Scientist: The site has a tryptophan that sits in a helix yet is available to a partner. The target is the chi subunit of DNA polymerase III from Gammaproteobacteria, and its sequence is MTRVDFYLTSEINAQEILRLACRVLEKAYEQNCQVYVLAESMIQANQLNDLLWTFRDVSFIPHQLVGESLPIPPPIQIGCDIEQSPTQEVLLNLQKNIPENFDQFQRIIEIVPNDESFHQHALEHQQFFEAHTCEIHRHDLRKK

The starting design, an 81-residue minibinder, is DDDDDDFDDLLDAIDFEEEEEESEEVKELRRQLRKEMWKEFLEEAAENGNVEGVYSPEAMRRLVTKILYRLSIILAALKSQ

Backbone model:
């Protein structure tokens, strides 16, 4: 049974959404999770990849763009094509749509920007996942 | 009684501490140094067959320490010009 976590943020700025994604990835790494990040585009994938290099000056979040030739694959891999996922553990879905093979992941994480359009999309996603017997968790980060 | 799943505590420990403003030049130097030293670290680990725990928090902390030291030397040299 796939668990789905929605993180509702007060942010609408694309750069701040990517900073939140970095915090999600940092926590997942600390929990020894394998994560595939499904970015909306390779432009977004590259932006997140670059941000992770400097996100924290006192720690290092090991990561790569999927398909890069590294001697030892890191726990966090970023792409824009679900078929390239090297793991079935955690999916951080930054795309608008739910990937067809979502149910092969143990956990899916979605970030919901503070915008009516994204709130409507998140509602549609929640209804879809409920219809597929997923365990739904919502985290409202908009409180002070 | 607060034995919550650590993953569910995702942003509870958000540090209100803002990062110091770095010049874009320093940020880019830090990024390039991290990329270079991480690549060297991985190549050495692979050559020696030392892959267990290469991405452990302990190994990454040691790497970061070396990077920060190297960065401080470079920045000091630049200021002395």
């Amino acid at each position: 049974m796939t668990r789905v976590d929605f993180y509702l943020t007060s942010e609408i700025n694309a750069q701040e959404i990517l900073r939140l994604a970095c915090r999600v990835l940092e926590k997942a790494y600390e929990q020894n999770c394998q994560v595939y990040v499904l970015a909306e585009s390779m432009i977004q994938a590259n932006q997140l990849n670059d941000l992770l290099w400097t996100f924290r000056d006192v720690s290092f979040i090991p990561h790569q763009l999927v398909g890069e030739s590294l001697p030892i694959p890191p726990p966090i891999q970023i792409g824009c094509d679900i078929e390239q996922s090297p793991t079935q553990e955690v999916l951080l879905n930054l795309q608008k749509n739910i990937p067809e093979n979502f149910d092969q992941f143990q956990r899916i994480i979605e970030i919901v920007p503070n915008d009516e359009s994204f709130h409507q999309h998140a509602l549609e996603h929640q209804q879809f996942f409920e219809a597929h017997t997923c365990e739904i968790h919502r985290h409202d980060l908009r409180k002070k | 009684d607060d034995d919550d799943d650590d993953f569910d505590d995702l942003l509870d420990a958000i540090d209100f501490e803002e990062e110091e403003e770095e010049s874009e030049e320093v940020k880019e130097l830090r990024r390039q140094l991290r990329k270079e030293m991480w690549k060297e670290f991985l190549e050495e680990a692979a050559e020696n067959g030392n892959v267990e725990g290469v991405y452990s928090p302990e190994a990454m902390r040691r790497l970061v320490t070396k990077i920060l030291y190297r960065l401080s030397i470079i920045l000091a040299a630049l200021k002395s010009q």

How do the two meet?

Colleague: Every structure and binding effect here is a computer prediction, with nothing measured. That tryptophan is the target's W53, and the binder's first helix lays R31, R34, K35 and W38 against it. The following loop meets a proline-rich target stretch around I72, and the second helix covers the target's F60. The binder's acidic N-terminal segment reaches the target's R3 and R107. Each candidate makes one substitution in the parent, the best design so far.

Scientist: What does E to R at position 22 do?

Colleague: It comes out ahead in the prediction and becomes the parent. Neither side chain at this loop position holds a target contact. Elsewhere, binder D4 gains a salt bridge to target R3, and binder W38 and L63 gain packing on target P62 and F60, while binder K27 and A46 lose contacts. Reversing a charge in such an acidic segment may act indirectly, but the contacts don't establish how.

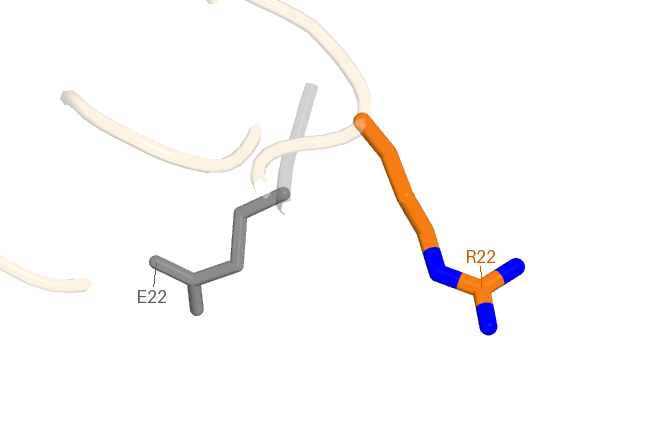
E to R at position 22, old side chain gray and new orange, with no target residue (blue in these close-ups) near enough to draw. These views use one predicted model apiece and draw its polar contacts as dashes; the text goes by what most predictions agree on, which may be fewer bonds.

Scientist: And A to P at position 13?

Colleague: The prediction puts it level with the parent, which stays. Alanine grazes target R23 and R56, whereas proline grazes K144, and binder D4 loses its salt bridge. Stiffening this loop brings no evident benefit.

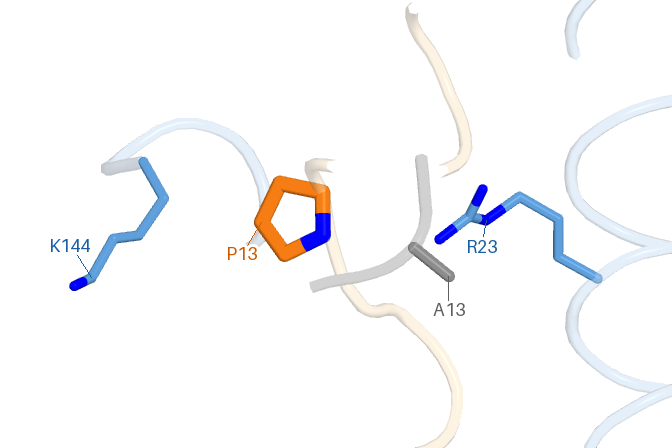
A to P at position 13, the old binder overlaid on the new pose, with target R23 and K144.

Scientist: How does Y to N at position 55 fare?

Colleague: It comes out far ahead in the prediction and is carried forward. The loop tyrosine lies against target P62, I72, P73, P74 and P75 and hydrogen-bonds to the I72 backbone. Asparagine keeps only P62, P75 and the backbone hydrogen bond to target Y29. Binder L42 now reaches target I72, although binder F7, L63 and I67 each lose a contact. Perhaps the smaller side chain lets the binder settle better against the rigid prolines. Touching more residues need not mean a better fit.

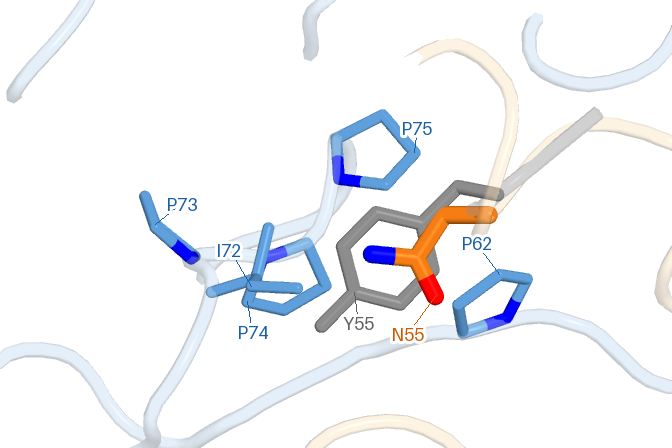
Y to N at position 55, with target P62, I72, P73, P74 and P75.

Scientist: What about V to F at position 54, next door?

Colleague: That candidate falls far behind in the prediction. Both side chains rest on target I72, but with phenylalanine, binder W38 loses target L70 and P74, and binder R31 loses target W53. New contacts from binder R34, L42 and A46 don't compensate. I infer that the bulky ring shifts the first helix out of its seat.

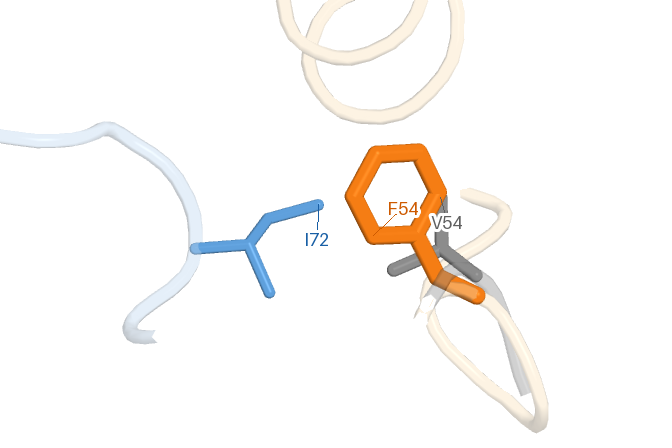
V to F at position 54, with target I72.

Scientist: Next, L to R at position 11?

Colleague: It draws level in the prediction, so leucine stays. Leucine has no lasting contact, while arginine hydrogen-bonds to the backbone of target D140. An exposed hydrogen bond competes with water, which may be why it adds so little.

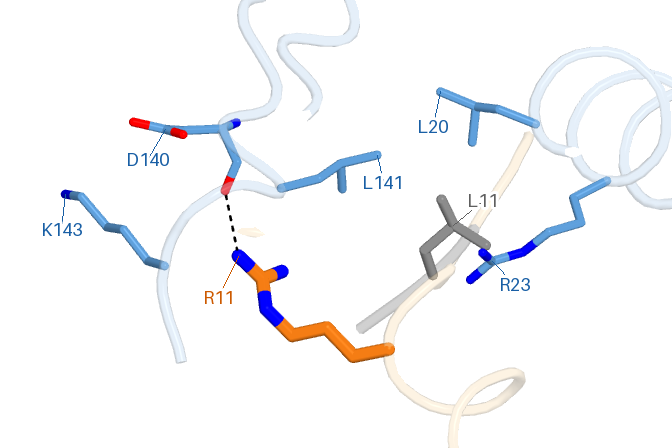
L to R at position 11, with target L20, R23, D140, L141 and K143.

Scientist: Does D to S at position 2 matter?

Colleague: The predicted standing is unchanged. Neither residue engages the target steadily, so this charge near the binder's tip seems dispensable.

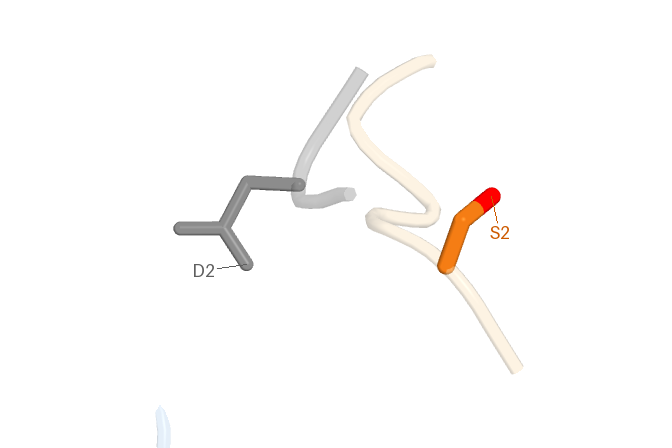
D to S at position 2, the old binder overlaid on the new pose, with no target residue close enough to show.

Scientist: What happens with V to I at position 51?

Colleague: The prediction gives a tie, and the parent keeps valine. Both branched, nonpolar side chains sit against target I72. There appears to be room for the extra carbon, but it finds no new partner.

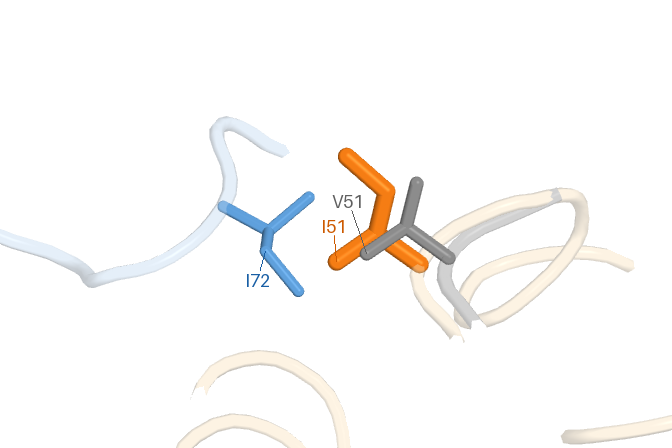
V to I at position 51, with target I72.

Scientist: And D to S at position 6?

Colleague: It comes out even in the prediction. Aspartate has no stable partner and serine only brushes target Q31, so little is lost or gained.

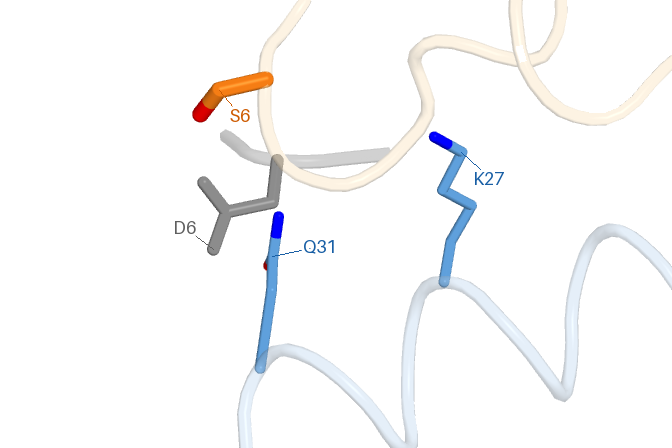
D to S at position 6, with target K27 and Q31.

Scientist: How about F to R at position 16?

Colleague: Neither ahead nor behind in the prediction. The loop phenylalanine just skims target R23, and arginine makes no lasting contact. The ring apparently contributes little to the interface.

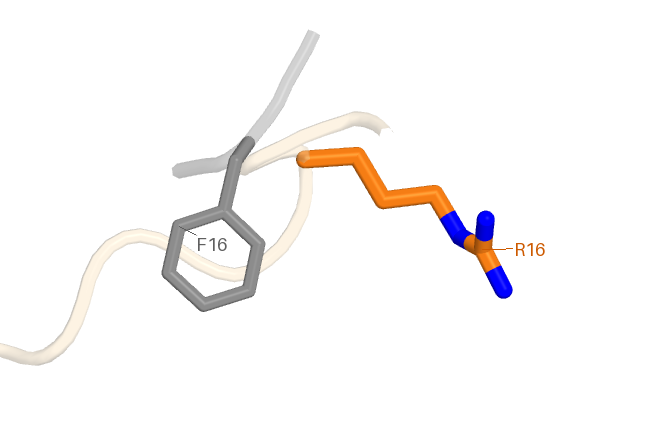
F to R at position 16, the old binder overlaid on the new pose, with no target residue in drawing range.

Scientist: What does E to L at position 18 give?

Colleague: A candidate on a par with the parent in the prediction. Glutamate holds no contact from this loop, and leucine merely grazes target D57, a charged residue that offers little to a nonpolar side chain.

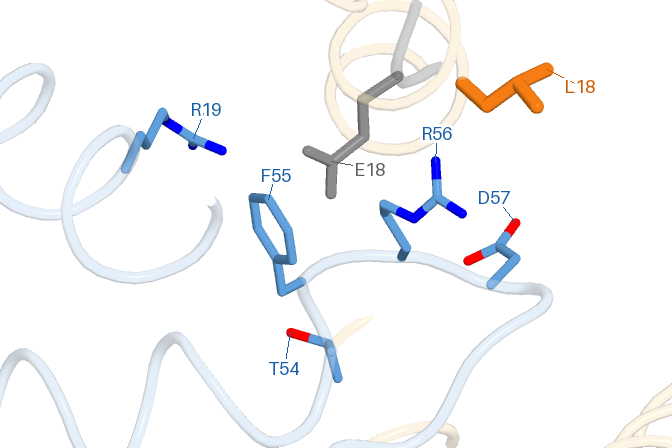
E to L at position 18, with target R19, T54, F55, R56 and D57.

Scientist: And D to Q at position 5?

Colleague: The prediction leaves it level. In the starting design this binder aspartate pairs with target R3 and R107, but in the current parent it has no steady contact, and neither does glutamine. There is seemingly no salt bridge left to lose.

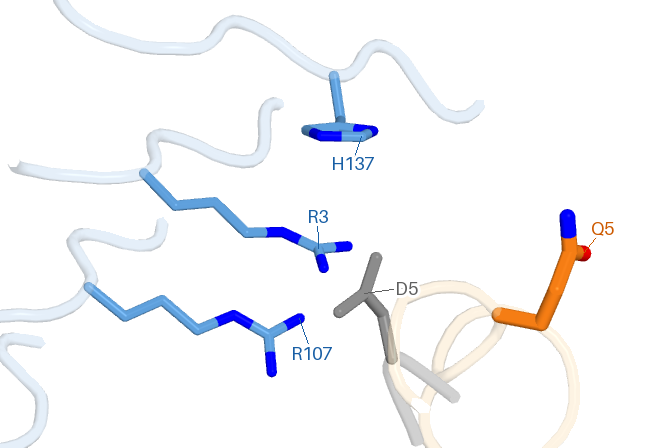
D to Q at position 5, with target R3, R107 and H137.

Scientist: What about W to L at position 38?

Colleague: In the prediction it comes out far behind. From the first helix, the binder's tryptophan spans target W53, F60, P62, L70 and P74. Leucine keeps the first three but misses L70 and P74. Binder R34 also loses its hydrogen bond to the target R56 backbone, and binder V64 slips off target V58 and S59, despite some new contacts nearby. The broad indole ring probably fills a hydrophobic surface that leucine only partly covers.

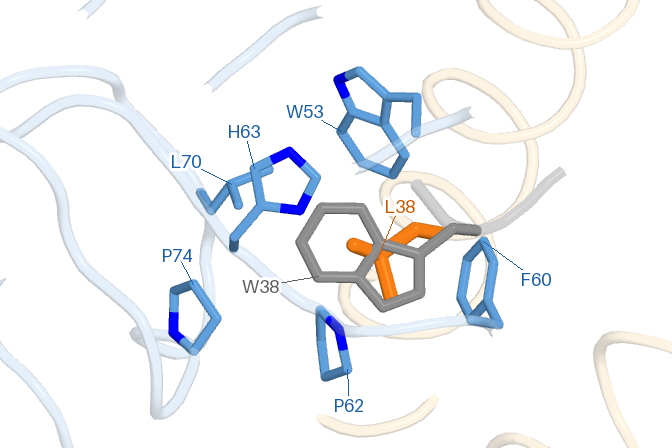
W to L at position 38, with target W53, F60, P62, H63, L70 and P74.

Scientist: How does V to W at position 64 turn out?

Colleague: Far behind the parent, the prediction says. Valine, in the second helix, nestles against target V58, S59 and F60. Tryptophan gives up S59 and adds a hydrogen bond to the target D57 backbone, while binder R34 loses its bond to the backbone of target R56. Despite a few gains elsewhere, the large ring likely crowds the loop that R34 holds.

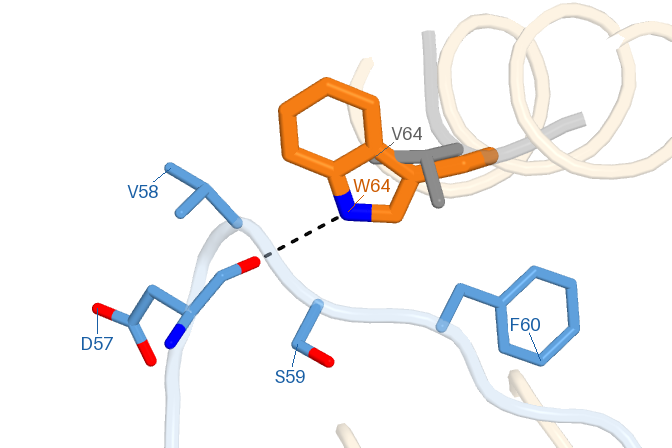
V to W at position 64, with target D57, V58, S59 and F60.

Scientist: And W to V at position 38?

Colleague: This candidate lands far behind in the prediction. Valine reaches only target W53 and F60, giving up P62, L70 and P74, and new contacts from binder F7 and N55 don't rescue it. Together with leucine, it suggests that being nonpolar is not enough here without the size of the ring.

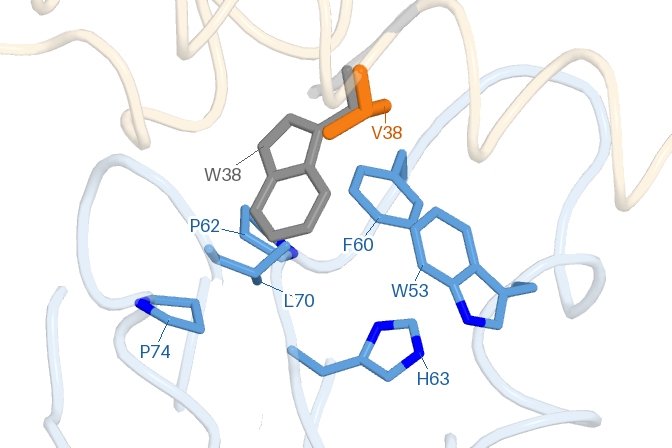
W to V at position 38, with target W53, F60, P62, H63, L70 and P74.

Scientist: What comes of E to M at position 18?

Colleague: It ties with the parent in the prediction. Methionine leans on target R19, where glutamate has no partner, but binder E19 comes close to the like-charged target D57. The two effects may cancel, or both may be minor.

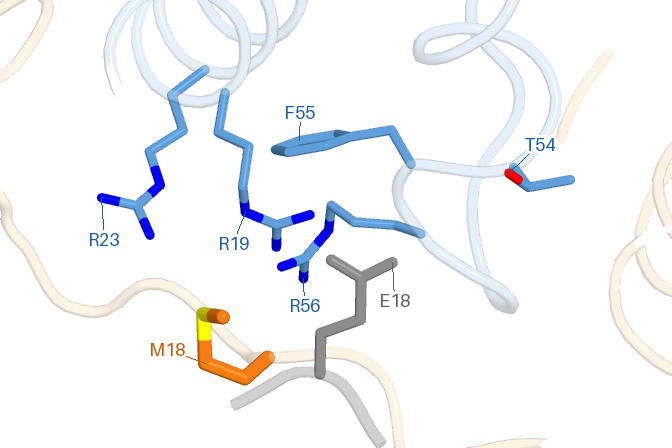
E to M at position 18, with target R19, R23, T54, F55 and R56.

Scientist: And F to L at position 16?

Colleague: The prediction finds no real difference. Leucine drops the faint touch on target R23, as arginine does, which again suggests that the ring is not needed.

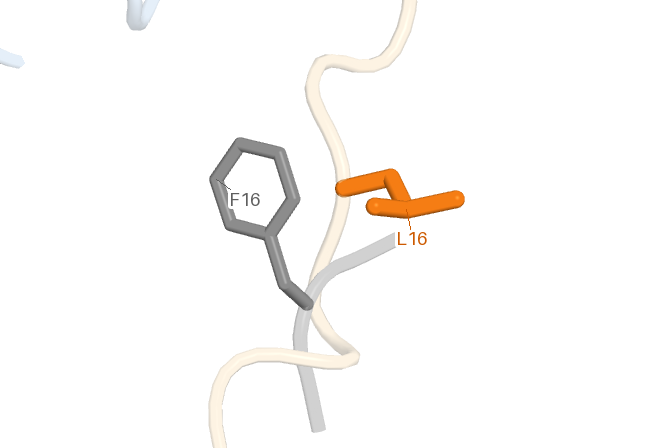
F to L at position 16, the old binder overlaid on the new pose, with no target residue near enough to appear.

Scientist: How about D to N at position 2?

Colleague: It comes out level in the prediction. Asparagine brushes target R3, where aspartate has no steady contact. As with serine, removing this charge seems immaterial.

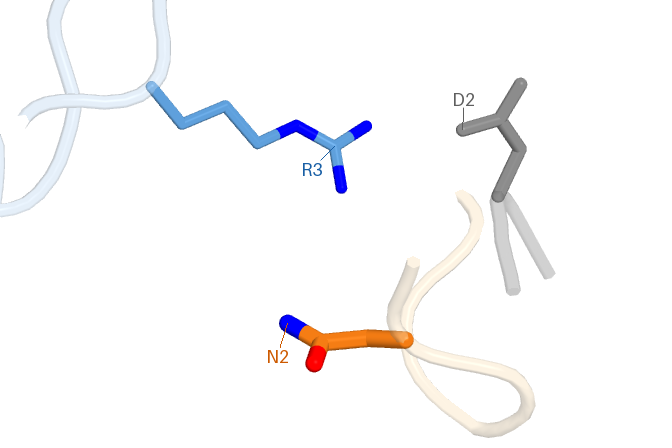
D to N at position 2, the old binder overlaid on the new pose, with target R3.

Scientist: What does R to L at position 30 do?

Colleague: It comes out behind in the prediction. The arginine, in the first helix, lies along target T54 and forms a salt bridge with target D57. Leucine only grazes D57, though binder R34 gains packing on target W53. The likely cost is losing both the reach and the positive charge that suit an exposed aspartate.

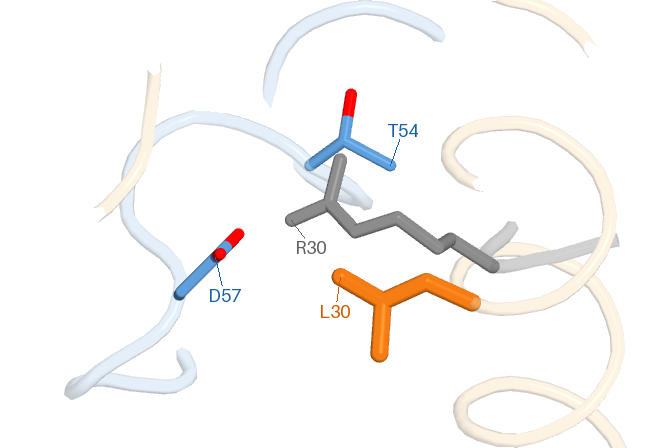
R to L at position 30, with target T54 and D57.

Scientist: And E to D at position 18?

Colleague: The prediction has the two about equal. Aspartate skims target R56 where glutamate holds nothing, and binder F7 picks up target Y7. With leucine and methionine also level, this position looks tolerant.

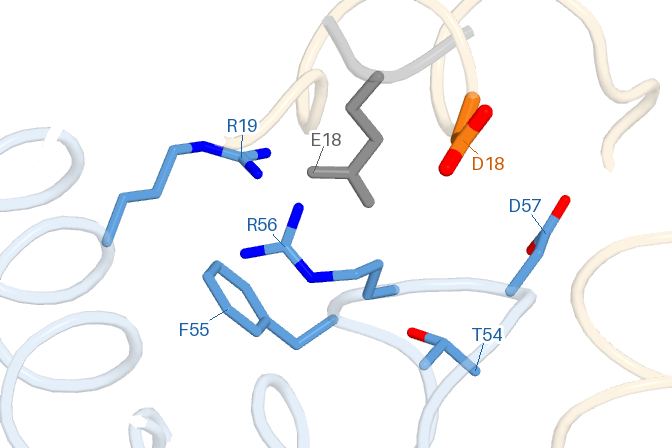
E to D at position 18, with target R19, T54, F55, R56 and D57.

Scientist: Which design is best overall?

Colleague: The one carrying E to R at position 22 and Y to N at position 55. It comes out far ahead of the start in the prediction, with a confidently modelled interface. Its sequence is DDDDDDFDDLLDAIDFEEEEERSEEVKELRRQLRKEMWKEFLEEAAENGNVEGVNSPEAMRRLVTKILYRLSIILAALKSQ

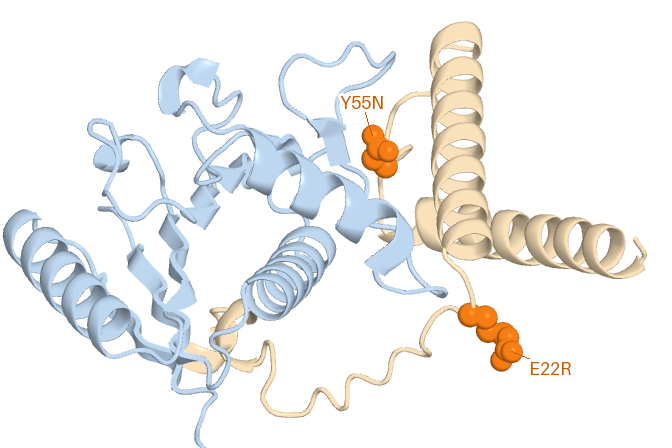
The final complex, target pale blue and binder pale orange, with the side chains that differ from the start as orange spheres.

Scientist: So what does this target want from a binder?

Colleague: The predictions favor a large aromatic side chain at binder position 38, spanning target W53, F60, P62, L70 and P74, with compact residues nearby. That means valine at 64 against target V58 to F60, valine at 54 and valine or isoleucine at 51 against target I72, and asparagine rather than tyrosine at 55 beside the prolines. They also favor arginine at binder position 30, paired with target D57, and at 22, for reasons that remain unclear.

Other modelled contacts go untested by substitution. Binder R34 hydrogen-bonds to the target backbone at W53, R56, D57 and S59. Binder M60 covers target F60 and P62, and binder F7 rests on target R107 and I109. Binder D8 and R61 form salt bridges with target R3 and E30, respectively.

The substitutions tried at binder positions 2, 5, 6, 11, 13, 16 and 18 make little predicted difference. What the predictions argue against is shrinking the binder's W38, forcing large rings into positions 54 or 64, and trading the charge at position 30 for a nonpolar side chain.